# Side-chain swaps in a minibinder against luminal-binding protein 3-like

The target is luminal-binding protein 3-like, from green plants: MVKEAEMFAEEDKKIKESINAKNRFENYVYNMKSTINDKDKLADKIESDDKEMMESALKEAMEWLDDNQKAEKEDFDEKLKELEQVCNPIIKKVYDKSGGARSPSESDDDDDNIHEL

The starting minibinder is: SNAPPAAASGAELVDRMMKAILDTRERLEDRAIEAGDDSPESRRRVNATFNRLWDPFIDFIVAAAQ

The predicted pose of the binder on its target:
Amino acid sequence: MVKEAEMFAEEDKKIKESINAKNRFENYVYNMKSTINDKDKLADKIESDDKEMMESALKEAMEWLDDNQKAEKEDFDEKLKELEQVCNPIIKKVYDKSGGARSPSESDDDDDNIHEL
Amino acid sequence: SNAPPAAASGAELVDRMMKAILDTRERLEDRAIEAGDDSPESRRRVNATFNRLWDPFIDFIVAAAQ
């Protein structure tokens, strides 16, 4: 009896986590599309090749989302991480024209004094 | 580096701001789940909080890239 109630609570938590992961993924996609297509934001600040790369990744993400509305949290998180690895460096590049430690063969997605802002 | 040695570079600041904003969203969602709040209204509040952080961050990028 108690174990069954705990199993239902655990299942309910997993469903809520999946819904939130989906919402997080959707919001990132739409927010990034808005950011890179608004002339008052970054539409005219991103190199054309970088913008094509971002647009392609966002289009593929939206198509995947349309086909995977009931995916699990881990699936949404994996797709979001892939999308962030494309888009976040390009946002940073718009600011950092002198080229920080960015390299084609390296990821700078490691933690680095987060929560200091 | 063209920055003074003691100051963090602008690129490091941008990276920290972006990661902090994205992490803040995830933490708000985790807290909502722990509180049992999975309503559309809760998700709208999380989205609104994120946008209030993201929009000034983008404005900062735009101003710097002029």

All structures and effects on binding are computed, not measured, and rest on a prediction model's view of the interface.

## Trial 1: K19R/F57Y

Binder K19, in helix 1, has no lasting partner, while F57, in helix 2, rests on target I91. Computed binding goes up, and this design becomes the incumbent, the basis for further swaps. R19 forms a salt bridge with target E84, as does binder E26 with target K73, while Y57 only grazes target I91. The charge pairs may outweigh the lost packing, though neither swap is tested alone.

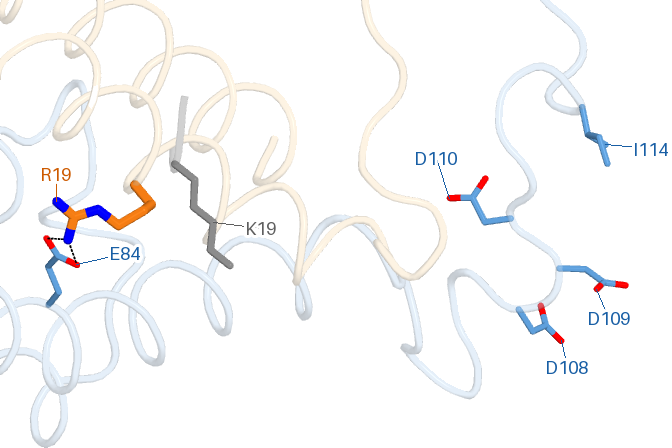
K19R, with the old side chain gray, the new one orange, and target E84, D108, D109, D110 and I114 blue. In every panel, a dashed line is a polar contact in that particular model; the description keeps to bonds found in a majority of the models.

## Trial 2: I33V/I61D

In helix 1, I33 lies against target K16 and E17; in helix 2, I61 meets target I91, V94 and Y95. The variant scores far below the incumbent. The binder can no longer be placed reliably, plausibly because burying aspartate's charge in a hydrophobic patch is costly.

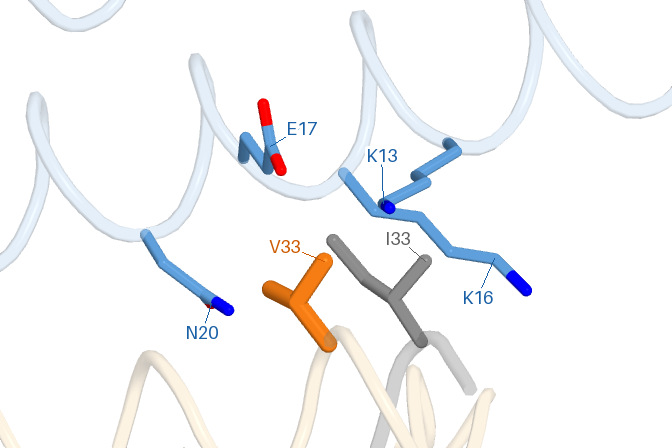
I33V beside target K13, K16, E17 and N20.

## Trial 3: D59E/A65G

Late in helix 2, D59 brushes target K41, while A65 touches target K45 and makes a backbone hydrogen bond to target S98. The pair is predicted to be harmless, but is not kept. E59 has no stable partner and G65 only skims target S98, suggesting that the old contacts contribute little.

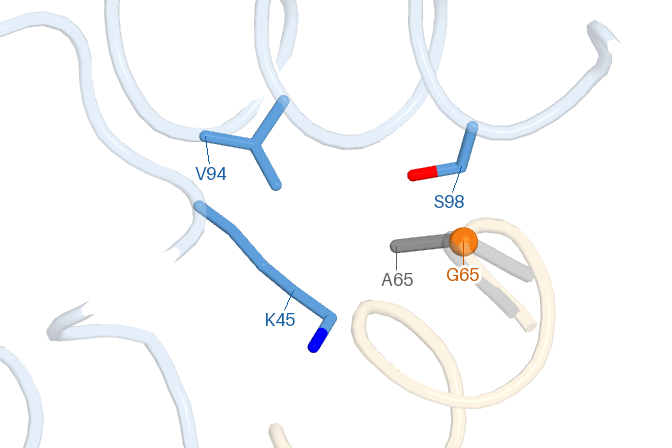
A65G with target K45, V94 and S98.

## Trial 4: D38K/F50L/F60L

Binder loop residue D38 touches target K16. In helix 2, F50 covers target N27 and N31, and F60 meets target Y95. Computed binding goes down sharply. K38 loses its contact, both leucines hardly reach the target, and the binder shifts position. Lost aromatic surface and repulsion from target K16 could both contribute.

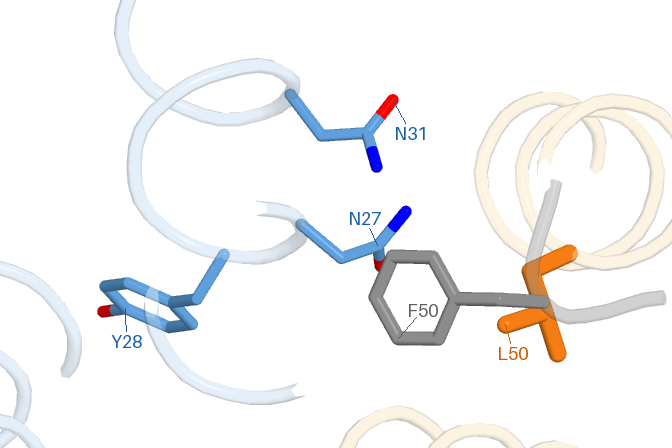
F50L near target N27, Y28 and N31.

## Trial 5: W54Q/V62Y

On helix 2, W54 sits against target Y28, N31 and M32 and hydrogen-bonds to target T35, while V62 touches target K41. The swaps are predicted to be very harmful. No reliable bound arrangement emerges. Removing a large ring from the interface is a likely cause, although the bulky tyrosine may also interfere.

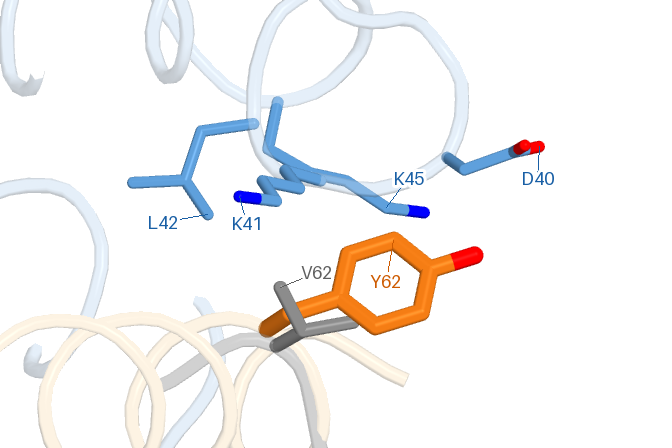
V62Y among target D40, K41, L42 and K45.

## Trial 6: M18Q/R27A/R43Q

In helix 1, M18 grazes target Y28, M32 and N88, and R27 has no consistent partner. R43, in helix 2, skims target I19, N20 and N23. The modelled interaction gets much weaker. Q18 hydrogen-bonds to target N88 and Q43 meets target N23, but binder A11, L22 and E26 lose packing contacts, perhaps because helix 1 sits less well.

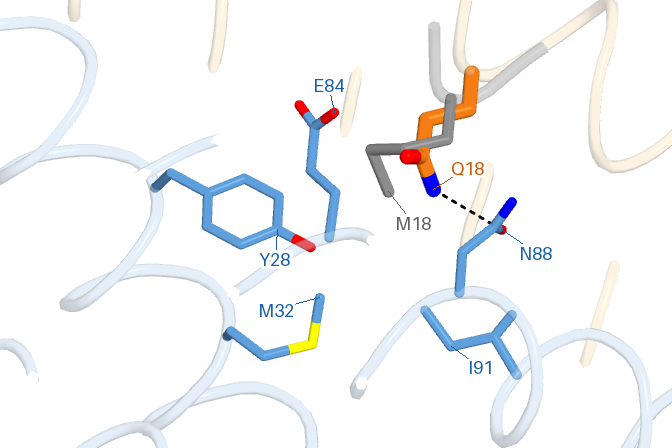
M18Q with target Y28, M32, E84, N88 and I91.

## Trial 7: I33L

Binder I33 lies along target K16 and E17. With leucine there, computed binding is essentially unchanged, and the incumbent stays. L33 retains only target K16, so the exact branching of this side chain seems unimportant.

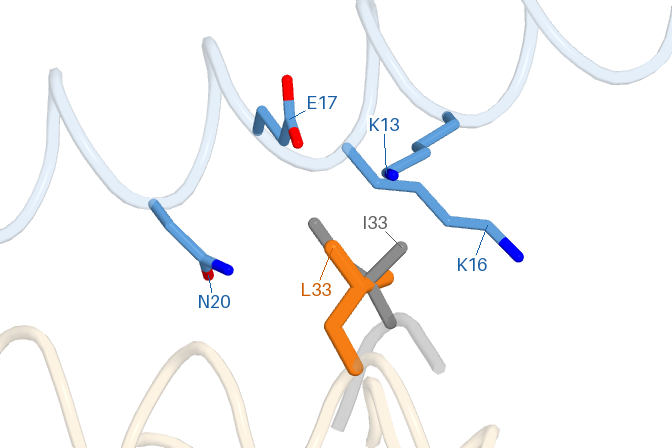
I33L facing target K13, K16, E17 and N20.

## Trial 8: N51Q

N51, midway along helix 2, hydrogen-bonds to target N31. The variant is predicted to bind more tightly and becomes the incumbent. Q51 bonds to the same residue, so the contacts alone do not explain the gain. Its extra methylene may allow a more relaxed geometry.

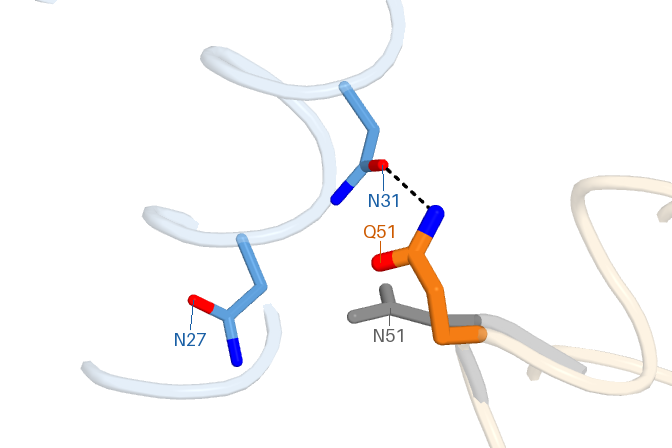
N51Q beside target N27 and N31.

## Trial 9: F50Y

The ring of binder F50 now rests on target N27. Tyrosine scores level with the incumbent and is not adopted. Y50 keeps that contact, and its hydroxyl apparently adds little.

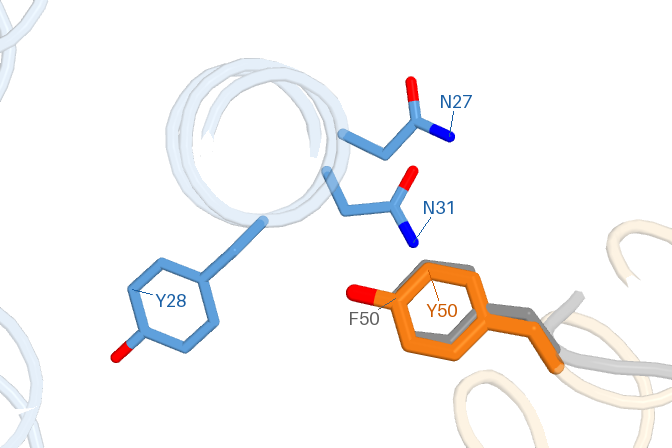
F50Y with target N27, Y28 and N31.

## Trial 10: I33L

This swap returns on the design carrying Q51, where I33 still touches target K16 and E17. It is predicted to be harmless, and isoleucine stays. L33 reaches target K13 as well, a reminder that an added contact need not bring a benefit.

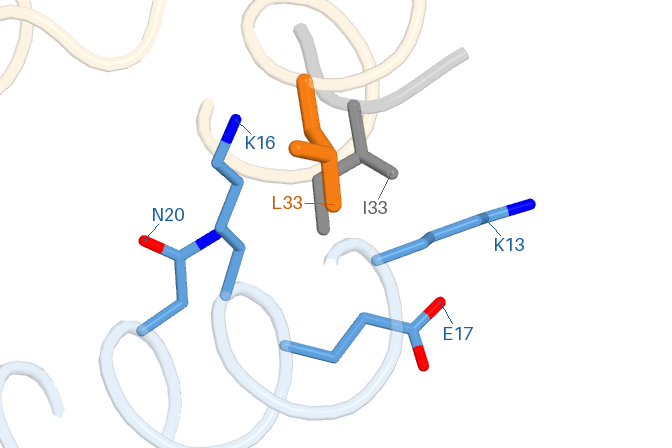
I33L alongside target K13, K16, E17 and N20.

## Trial 11: D38V/V62R

Binder D38 forms a salt bridge with target K16, and V62 contacts target K41 and K45. The variant is predicted to bind more weakly. V38 still touches target K16 but cannot pair with its charge. R62 hydrogen-bonds to the backbone of target D40, yet brings positive charge to a lysine-rich loop. Either electrostatic change could be responsible.

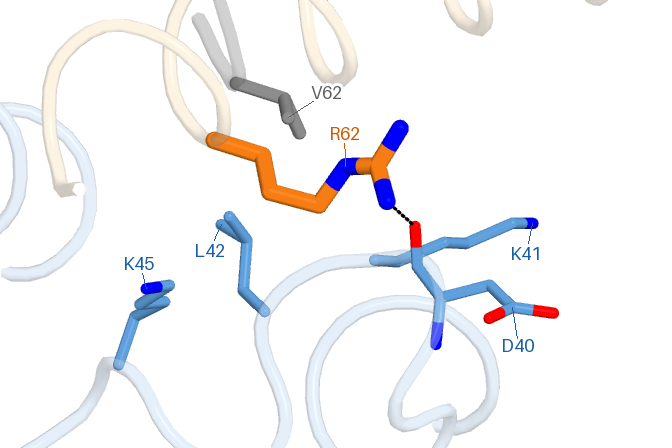
V62R next to target D40, K41, L42 and K45.

## Trial 12: I58L/A65F

In helix 2, I58 nestles against target T35, K41 and L42, and A65 touches target K45. Computed binding goes down steeply. L58 loses target L42, while F65 spreads over target K45, V94 and S98. The ring may crowd the helix end, or leucine may fit less well; the contacts do not settle which.

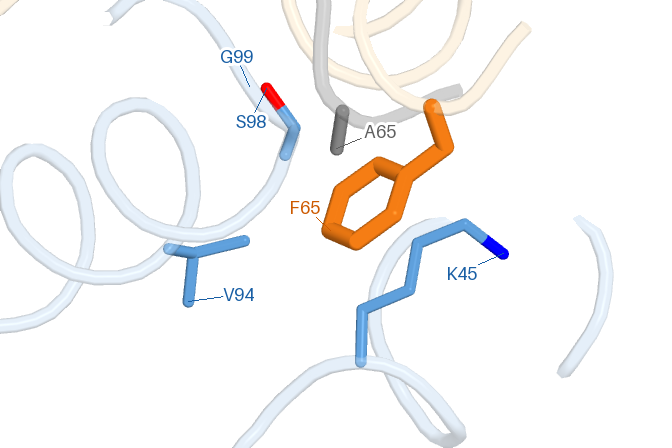
A65F with target K45, V94, S98 and G99.

## Trial 13: D15Q/Q51H/A65S

D15, in helix 1, makes a salt bridge with target K92; Q51 bonds to target N31, and A65 meets target K45. The modelled interaction holds steady, leaving the incumbent in place. Q15 and H51 make only glancing contacts, while S65 adds a backbone hydrogen bond to target S98. Gains and losses may cancel.

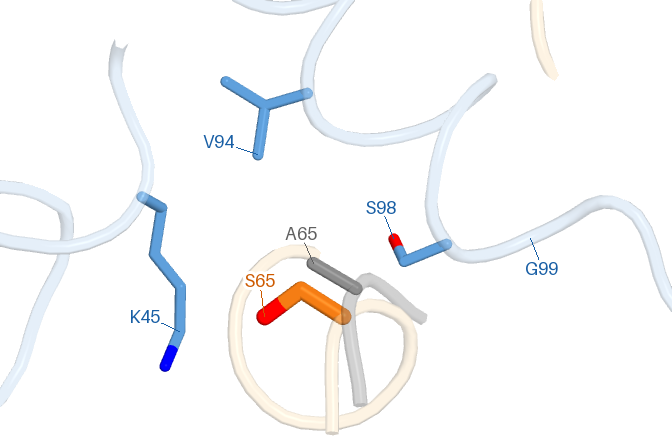
A65S near target K45, V94, S98 and G99.

## Trial 14: A11K/D55E

A11, early in helix 1, touches target K92, and D55 in helix 2 brushes target K41. The pair scores about the same as the incumbent and is set aside. K11 extends to target Y95 and D96, while E55 has no lasting contact. Both positions appear tolerant.

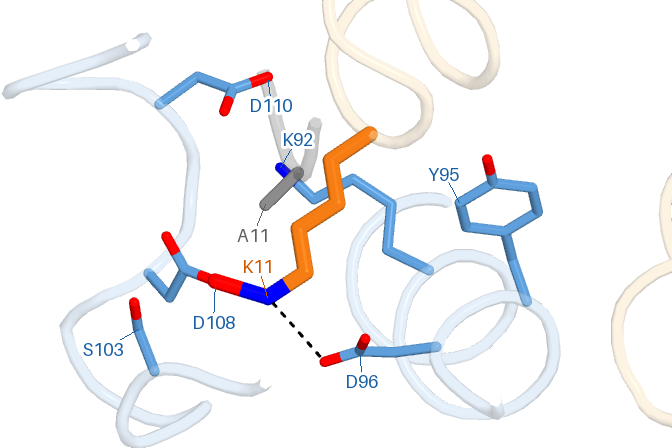
A11K with target K92, Y95, D96, S103, D108 and D110.

## Trial 15: A7V/A64Q

A7, in the binder's opening loop, has no regular partner. A64, in helix 2, lies on target Y95, its backbone hydrogen-bonded to that of target G99. The variant is predicted to bind far more weakly. Q64 keeps target Y95, but the backbone bond moves to target S98, and binder E26, W54 and I61 lose contacts. A longer side chain at 64 may unsettle the helix, though V7 cannot be excluded.

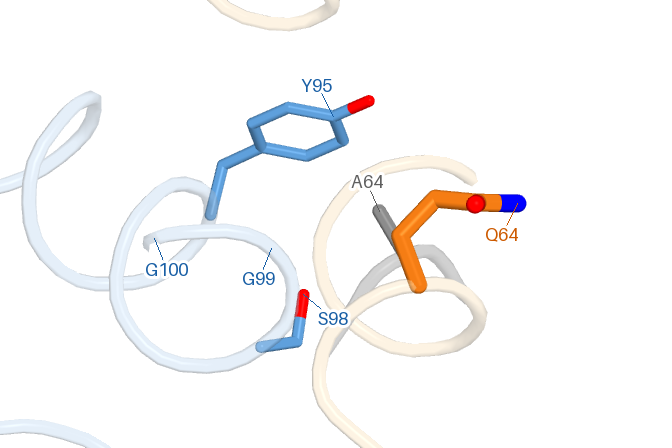
A64Q beside target Y95, S98, G99 and G100.

## Trial 16: R25V/I33R/Q51N

R25, in helix 1, lies across target R24 and N27; I33 meets target K16 and E17, and Q51 bonds to target N31. Computed binding hardly moves, and the incumbent remains. V25 keeps target R24, N51 keeps the hydrogen bond, and R33 approaches the like-charged target K13. A benefit from valine could be masked by that repulsion and by the reversal of trial 8.

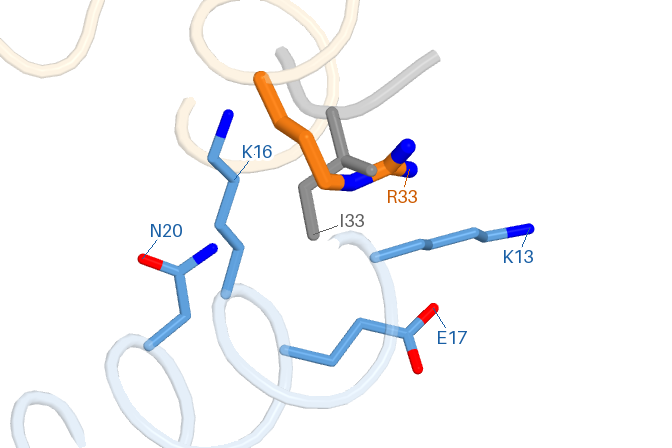
I33R opposite target K13, K16, E17 and N20.

## Trial 17: R25V/N47D/W54F

Binder R25 contacts target R24 and N27, and N47 in helix 2 hydrogen-bonds to target N27. W54 covers target Y28, N31 and M32 and bonds to target T35. Together the swaps are predicted to be helpful, and all enter the incumbent. V25 touches target R24 without a like charge, D47 bonds to target N23 and N27, and F54 retains target N31 and M32. Better charge matching may contribute, but no single swap can be credited.

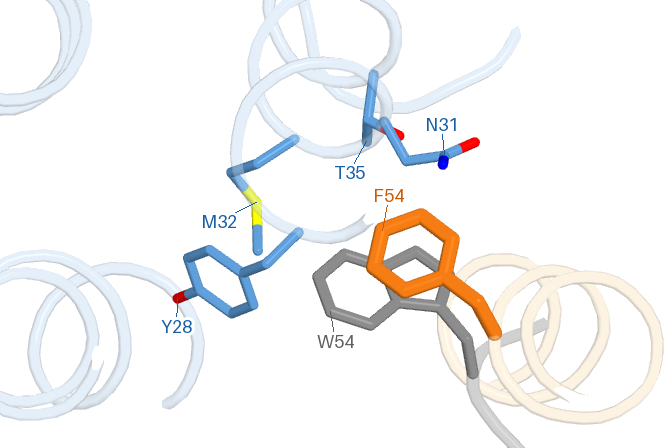
W54F with target Y28, N31, M32 and T35.

## Trial 18: E29N

E29, in helix 1, touches target N20 and forms a salt bridge with target R24. The variant scores below the incumbent. N29 reaches only target N20, which suggests that glutamate's charge and length matter for engaging the arginine.

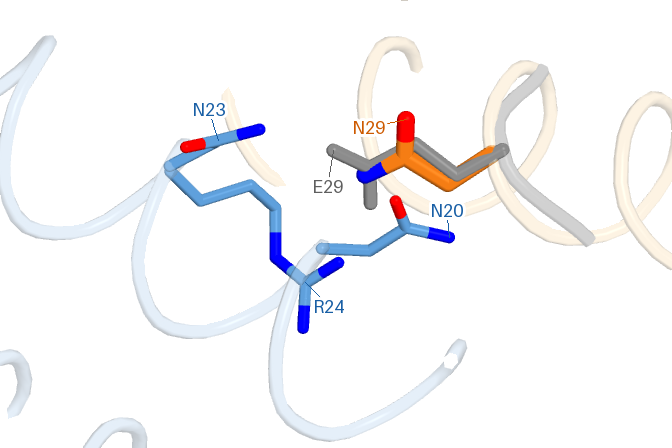
E29N near target N20, N23 and R24.

## Trial 19: Q51N/F54H

Binder Q51 hydrogen-bonds to target N31, and F54 leans on target N31 and M32. The modelled interaction gets far weaker. N51 preserves its bond, but H54 loses target M32. A smaller, polar ring probably suits methionine poorly, and shortening residue 51 may add to the cost.

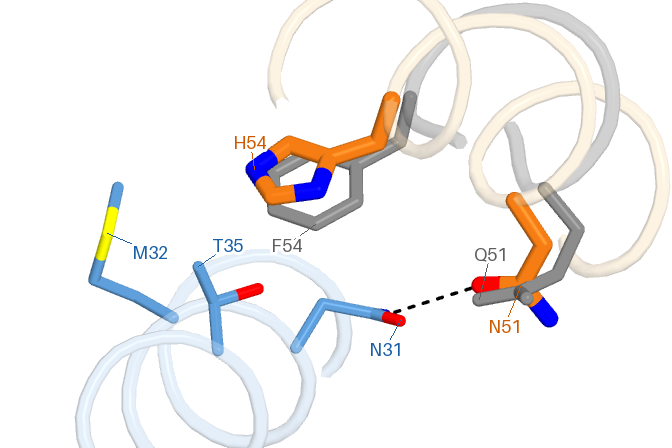
Q51N/F54H with target N31, M32 and T35.

## What the predictions favor

The best design comes from trial 17, carries K19R/R25V/N47D/N51Q/W54F/F57Y, and scores far above the start.

Its sequence is: SNAPPAAASGAELVDRMMRAILDTVERLEDRAIEAGDDSPESRRRVDATFQRLFDPYIDFIVAAAQ

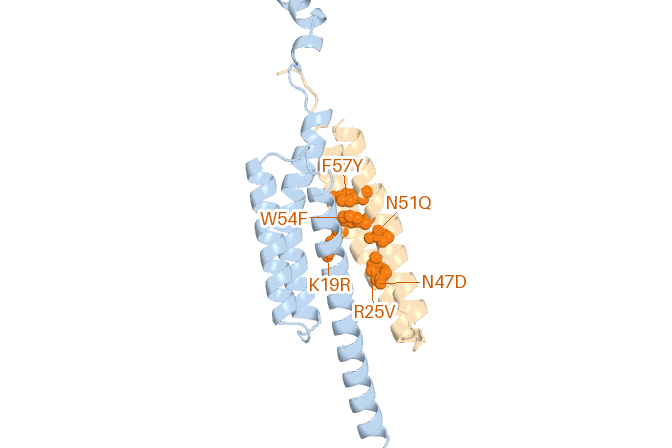
The final complex, with the target pale blue, the binder pale orange, and side chains that differ from the start as orange spheres.

Along binder helix 1, the predictions favor complementary charges: glutamate at 29 against target R24 and, less certainly, arginine at 19 against target E84 and neutral valine at 25. On helix 2 they favor hydrogen bonds to the target's asparagines, from glutamine at 51 and possibly aspartate at 47. Hydrophobic packing appears to carry the rest, with phenylalanine or tryptophan at 54 on target M32, isoleucine at 61 on target I91 and Y95, and aromatic rings at 50 and 60. Binder M18, D38 and I58 seem worth keeping, whereas position 33 accepts some variation.

The predictions argue against polar replacements at binder positions 54 and 61, bulky side chains at 64 and 65, and loss of the acid at 29. Of these preferences, only those at 29 and 51 rest on single swaps; the others are inferred from combinations.